User: The target is the Rieske (2Fe-2S) protein from a Chloroflexota bacterium.

Target sequence: MFSQAPTTLNEYYLCPLSELQAKGVLAIEIEHPKYRGWEIAVFWDGERIGTLENFCPHQGAMLSWGTIEPGQVICPLHSAIFDIVTGECLDRYTYDAVAFETFVRGDEVWARLPGRPLHQR

Starting minibinder: RLRREREKLERILKRLGVYSEKIARYLEKRFGYWEYRDMEMNANDVFLQIKQHFGLSEEEYERLKREYKSQ

Co-folded model of the target and the binder:
Amino acid sequence: MFSQAPTTLNEYYLCPLSELQAKGVLAIEIEHPKYRGWEIAVFWDGERIGTLENFCPHQGAMLSWGTIEPGQVICPLHSAIFDIVTGECLDRYTYDAVAFETFVRGDEVWARLPGRPLHQR
Amino acid sequence: RLRREREKLERILKRLGVYSEKIARYLEKRFGYWEYRDMEMNANDVFLQIKQHFGLSEEEYERLKREYKSQ
């Protein structure tokens, strides 16, 4: 079953750091072989950057529409709380969110992702 | 099953005159997630998010709920 096979992660550019810091969160669609409309959300909480799959594992609500607080995002639908860096569901309401390694290179935010970001024009 | 539910919801939104490209992309993302995760639609959650994020009136929201349930 290929769901158990190693997934190749590559480094991809996401957005300018200055833009992320100004907006607090950016949602970015990712190319996926089977899944149209798959997205990640990149969060800035005033100190740290984290990248999560943009769908709450409970019911698929968009985490980018949620409330950002230091270290966490609160799902807008049922208020599940997720660590923006690790994806851990801090109040144990649901499964953990999927998190991606995120790093900064100058004014650029990058992440290790299983697919290419589909940047908007 | 999800495809039929999405098509039903889209028809109702078009009849209400509130369907938009932005709503179409939202539905693509939510239903895509449910398909990928083999999950079921939660209709009330979708209606609430459409109302809140895309600005439906209370009348439009209530009509959306009624028409979806009746079909």

Advisor: All structures and binding outcomes here are computed predictions, not measurements.

User: The binder's Phe47, in helix 3, has no steady target contact. Is the Phe47Met candidate a better binder?

Advisor: No, they are predicted to be on par. Methionine makes no steady contact either, which probably explains the tie. The starting design remains the parent.

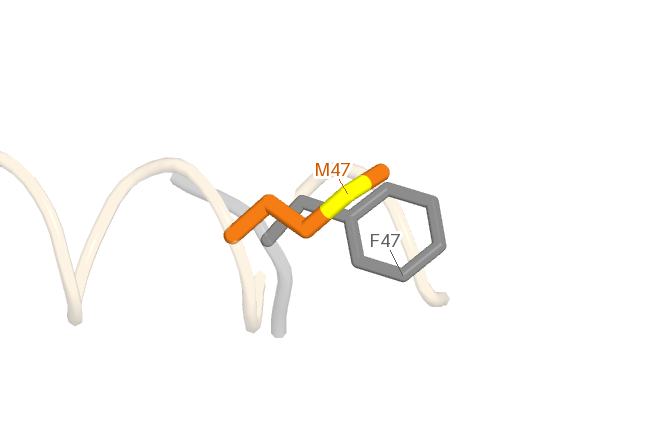
Phe47Met, with no target residue close enough to draw; close-ups show old side chains gray, new ones orange and target residues blue. The close-ups each come from a single predicted structure, whose polar contacts are dashed; the description keeps to bonds found in a majority of the models.

User: Lys29, in binder helix 2, lies against target Gly37, Phe55 and Met62 and forms a salt bridge with Glu39. Explain what Lys29Thr does to binding.

Advisor: It impairs predicted binding, and no reliable pose emerges. Threonine is short and neutral, so it presumably cannot replace lysine's reach or charge. Lys29 stays.

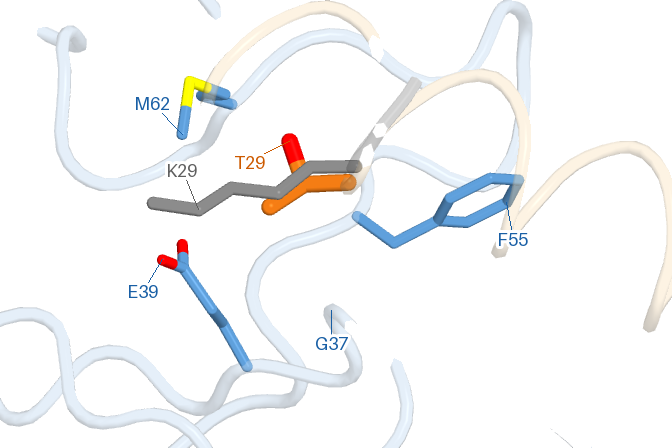
Lys29Thr with target Gly37, Glu39, Phe55 and Met62.

User: Hypothetically, would Lys29Met, at that same salt bridge, make binding worse or better?

Advisor: Much worse in the prediction, with the pose again uncertain. Methionine has roughly lysine's length but no charge, suggesting that pairing with target Glu39 matters. The parent is unchanged.

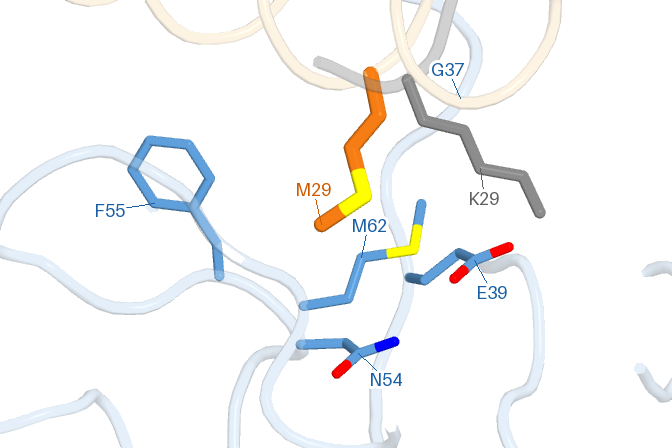
Lys29Met with target Gly37, Glu39, Phe55 and Met62.

User: Tyr36, in binder helix 2, rests on target His32 and Tyr35. Were the binder to carry Tyr36Arg, how would it fare?

Advisor: Likely better than the parent, which it replaces. The modelled arginine keeps the Tyr35 contact and hydrogen-bonds to the backbone of the target's own Arg36. Binder Lys29 also gains a salt bridge with target Glu29, and binder Arg30 reaches Met62. Arginine may suit this spot by combining packing with a polar tip.

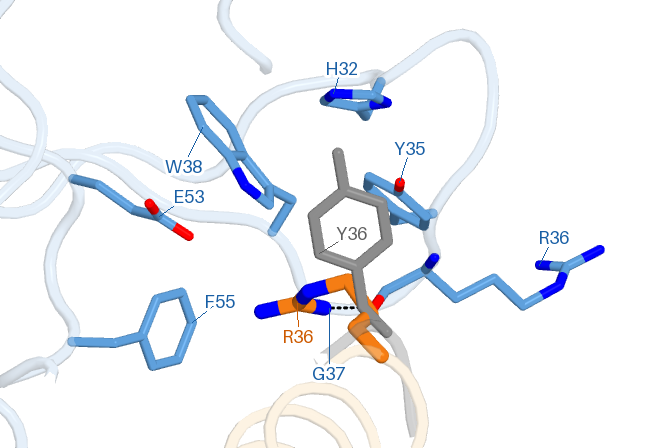
Tyr36Arg with target His32, Tyr35, Arg36 and Glu53.

User: Arg30, in binder helix 2, hydrogen-bonds to the backbone of target Gln59 and Gly60 and touches Gly60 and Met62. Does Arg30Ile undermine what the parent does well?

Advisor: No, it is predicted to build on it, and this becomes the parent. Isoleucine keeps only the Gly60 packing, and binder Arg36 loses its backbone hydrogen bond, so the contacts don't explain the gain.

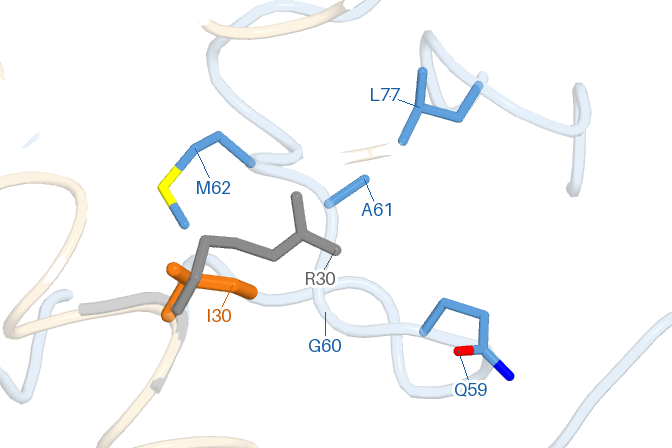
Arg30Ile with target Gln59, Gly60 and Met62.

User: Next come Arg25Met, Glu28Phe, Arg37Met and Gln49Glu together. In binder helix 2, Arg25 grazes target Glu29, Glu28 pairs with target Arg36, and Arg37 brushes Pro57 and Tyr95. In helix 3, Gln49 contacts target Trp65 and Leu77. Is this a better binder?

Advisor: No, it is predicted to be far poorer and is dropped. Binder Glu49 adds packing on target Ala61 and a hydrogen bond to Met62's backbone, while Asp45 and His53 gain hydrogen bonds to target His78 and Trp65. However, Phe28 merely lies against target Arg36 and Gly37, and Lys29 loses target Glu29. The lost salt bridges may outweigh the gains, though no substitution is isolated.

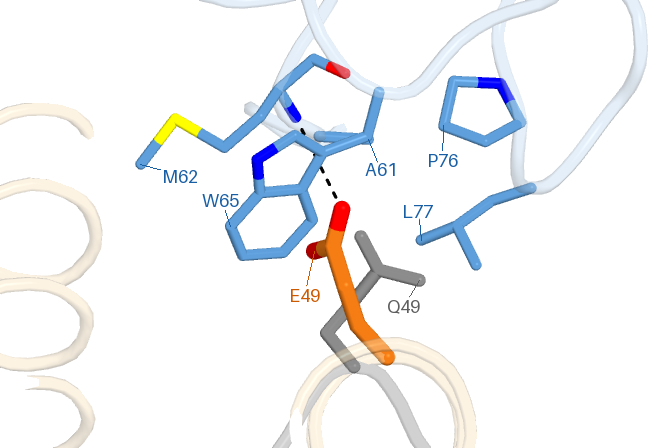
Gln49Glu with target Ala61, Met62, Trp65 and Leu77.

User: Binder Arg1 makes no steady contact, Ile30 touches target Gly60, Trp34 in helix 2 hydrogen-bonds to Gln59's backbone, and Phe54 in helix 3 rests on Trp65. Explain what Arg1Gln, Ile30Arg, Trp34Leu and Phe54Leu do together.

Advisor: They enhance predicted binding, and all are carried forward. Arg30 regains its backbone hydrogen bonds to target Gln59 and Gly60, Leu34 only skims Gln59, Leu54 keeps Trp65, and Gln1 has no steady contact. Binder Gln49 gains target Ala61, while Lys29 loses target Glu29. Arginine may fit better beside the smaller Leu34, but the credit belongs to the set.

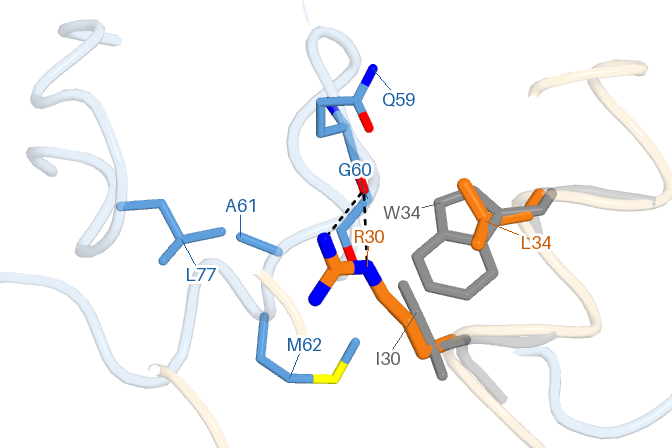
Ile30Arg and Trp34Leu with target Gln59, Gly60 and Ala61.

User: Binder Arg36 now lies against target Tyr35 and forms a salt bridge with Glu53. Hypothetically, would Arg36Val make binding worse or better?

Advisor: Worse, as modelled, so Arg36 stays. Valine still touches Tyr35, and binder Asp45 gains a hydrogen bond to target His78, but the Glu53 salt bridge disappears, which is the likely cost.

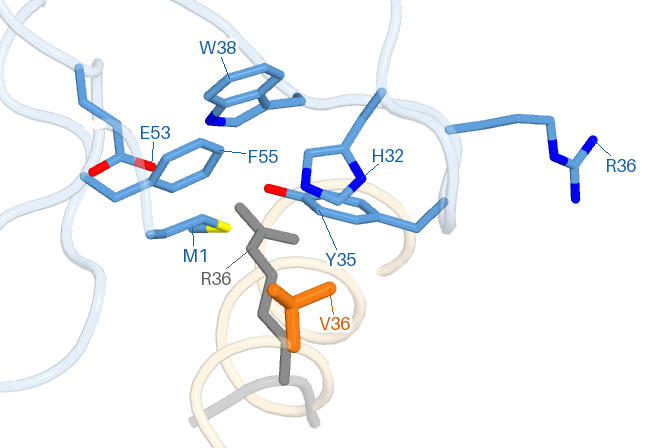
Arg36Val with target Tyr35 and Glu53.

User: Asp45, in binder helix 3, touches target Leu77. With Asp45Leu, how would the binder fare?

Advisor: Likely far worse than the parent, which stands. The modelled leucine contacts target Gln59, Leu77 and His78, and binder Arg36 gains Trp38. This extra packing doesn't explain the drop; perhaps the site prefers a polar side chain.

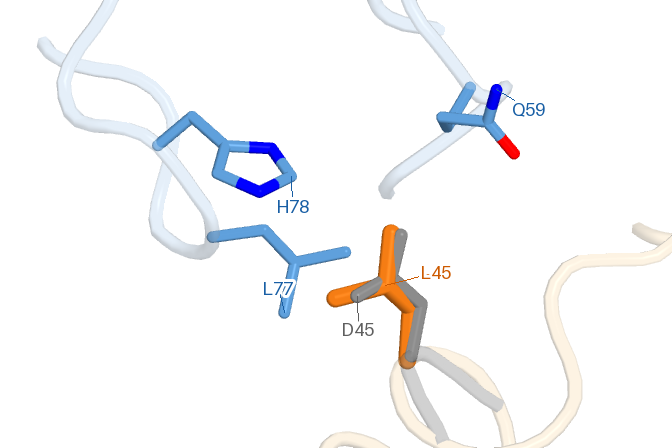
Asp45Leu with target Gln59, Leu77 and His78.

User: Binder Leu34 skims target Gln59, Arg36 holds Tyr35 and Glu53, Leu48 in helix 3 grazes Leu77, and Leu54 meets Trp65. Do Leu34Arg, Arg36Ser, Leu48Asn and Leu54Phe together undermine the parent's binding?

Advisor: Yes, severely in the prediction, leaving no dependable pose. Serine cannot form the salt bridge with target Glu53, although the other substitutions may contribute. None is kept.

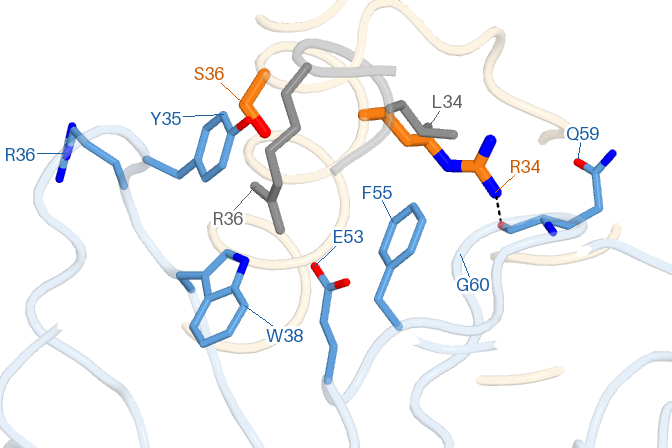
Arg36Ser and Leu34Arg with target Tyr35, Glu53 and Gln59.

User: Binder Arg30 again hydrogen-bonds to the backbone of target Gln59 and Gly60. Is the Arg30Glu candidate a better binder?

Advisor: No, it is predicted to be much poorer, with an uncertain placement, so Arg30 stays. Since neutral isoleucine did well earlier, lost hydrogen bonds are probably not the whole reason. A negative charge may sit badly beside the target's backbone carbonyls.

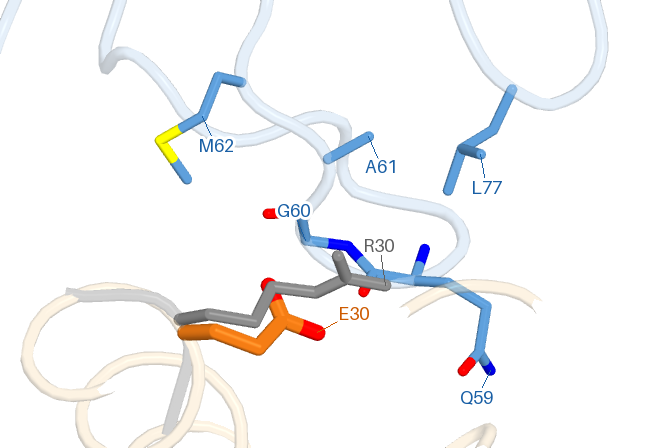
Arg30Glu, laid onto the parent's pose, with target Gln59 and Gly60.

User: Explain what Arg36Lys does to binding, given the binder arginine's contacts with target Tyr35 and Glu53.

Advisor: It greatly impairs predicted binding and is set aside. Lysine keeps the Glu53 salt bridge but loses Tyr35. With the valine result, this suggests that the position needs both packing and charge, which arginine's flat, positive tip can supply.

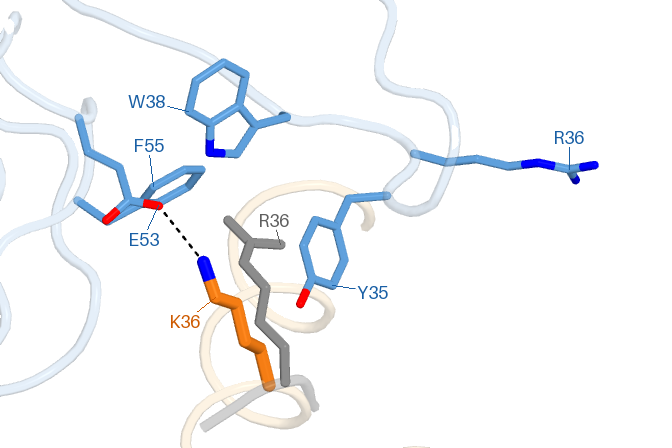
Arg36Lys with target Tyr35 and Glu53.

User: Binder Arg25 now pairs with target Glu29, and Lys29 with Glu39. Tyr33 in helix 2 covers target Phe55 and Gly60, and Glu40 in a binder loop brushes Gln59. Would Arg25Phe, Lys29Arg, Tyr33Asn and Glu40His together make binding worse or better?

Advisor: Far worse by prediction, with no trustworthy pose, so the parent stays. Losing Arg25's charge and Tyr33's ring could both hurt, and Lys29Arg cannot be judged separately.

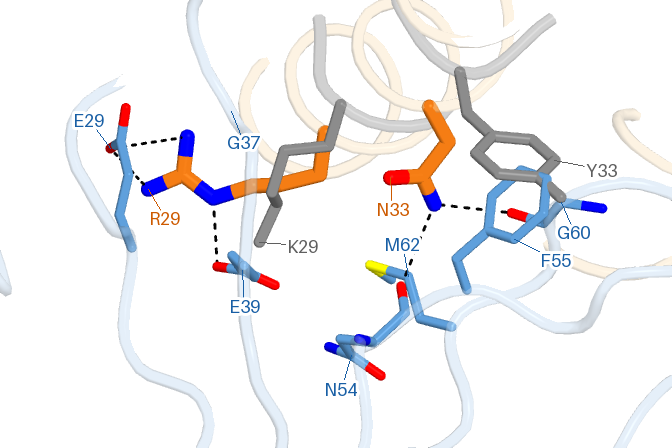
Lys29Arg and Tyr33Asn with target Glu39, Phe55 and Gly60.

User: Binder Leu34 skims target Gln59. In helix 3, Gln49, His53 and Leu54 all contact target Trp65, with Gln49 also reaching Ala61 and Leu77. How would a binder carrying Leu34Met, Gln49Asn, His53Arg and Leu54Met fare?

Advisor: Likely far worse than the parent, and the model cannot place it reliably. Reshaping so much of the surface facing Trp65 may spoil the fit, though no single cause is established. The set is discarded.

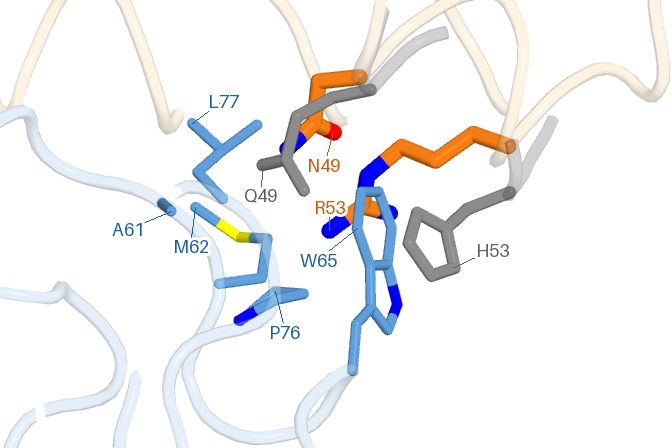
Gln49Asn and His53Arg, laid onto the parent's pose, with target Ala61, Trp65 and Leu77.

User: Tyr26, in binder helix 2, rests on target Met62 and Trp65. Binder Glu28 pairs with target Arg36, and loop residues Glu40 and Asn42 graze target Gln59. Do Tyr26His, Glu28Pro, Glu40His and Asn42His together undermine the parent's binding?

Advisor: Yes, they are predicted to undermine it badly, and no clear pose results. Proline removes a charge and may distort helix 2, while histidine offers a smaller ring than tyrosine. These effects cannot be separated, and the parent stands.

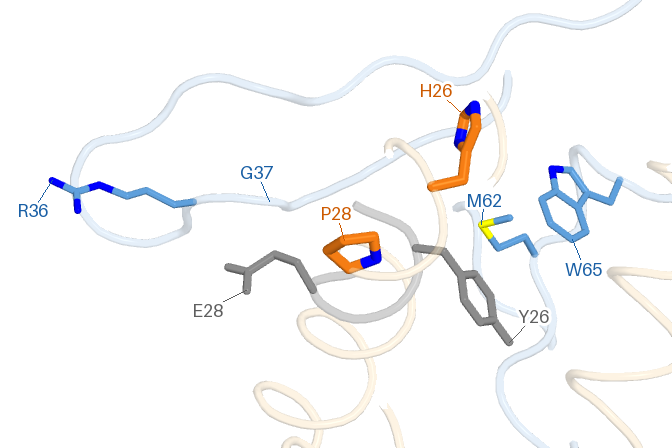
Tyr26His and Glu28Pro with target Arg36, Met62 and Trp65.

User: Is the binder better with Tyr26Arg alone, at that contact with target Met62 and Trp65?

Advisor: No, it is predicted to be far poorer, and its pose is unresolved. This hydrophobic patch probably suits an aromatic ring better than a flexible, charged chain. Tyr26 stays.

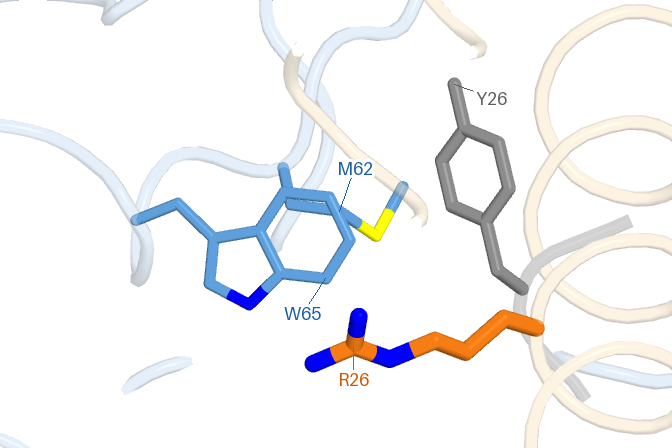
Tyr26Arg, laid onto the parent's pose, with target Met62 and Trp65.

User: Binder Lys29 pairs with target Glu39, Tyr33 covers Phe55 and Gly60, Leu34 skims Gln59, and Arg37 brushes Pro57 and Tyr95. Explain what Lys29Glu, Tyr33Phe, Leu34Ala and Arg37Glu do together.

Advisor: They sharply impair predicted binding, without a reliable pose, and are not kept. Glutamate at binder position 29 would likely repel target Glu39, consistent with the threonine and methionine results, but the other substitutions may share the blame.

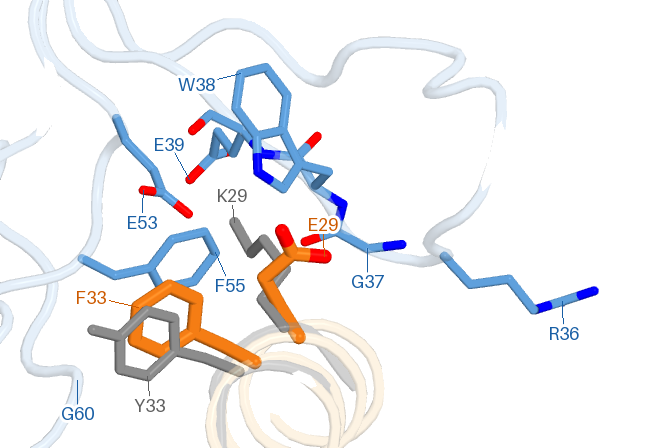
Lys29Glu and Tyr33Phe, laid onto the parent's pose, with target Glu39, Phe55 and Gly60.

User: Which design is best overall?

Advisor: The current parent, which differs from the start by Arg1Gln, Trp34Leu, Tyr36Arg and Phe54Leu. It is predicted to bind far better than the start, and its interface is modelled with confidence.

Final sequence: QLRREREKLERILKRLGVYSEKIARYLEKRFGYLERRDMEMNANDVFLQIKQHLGLSEEEYERLKREYKSQ

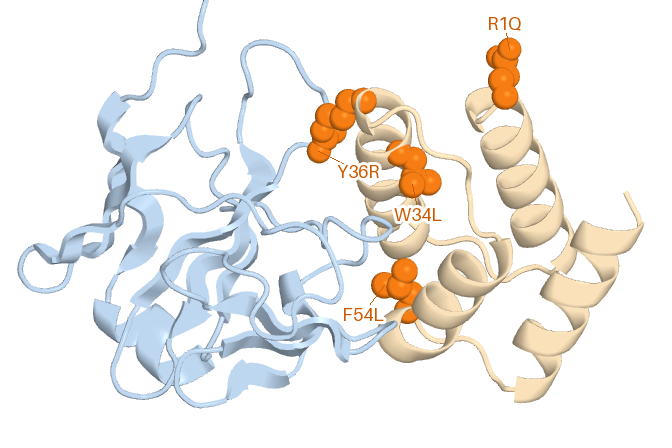
The whole final complex, target pale blue and binder pale orange, with side chains that differ from the start as orange spheres.

User: What does this target want from a binder?

Advisor: In binder helix 2, the predictions favor lysine at 29 against target Glu39, arginine at 36 engaging both Tyr35 and Glu53, and tyrosine at 26 on Met62 and Trp65. Position 30, facing target Gly60, accepts arginine or isoleucine in the settings tried. Binder Arg25 and Glu28 pair with target Glu29 and Arg36, and binder Tyr33 covers target Phe55, though these were changed only in groups.

In helix 3, they favor aspartate over leucine at 45, beside target Leu77. Binder Gln49, His53 and Leu54 line target Trp65, with their individual roles untested.

The predictions argue against removing the charge at binder position 29, putting valine or even lysine at 36, glutamate at 30 or arginine at 26, and assuming that more contacts mean tighter binding.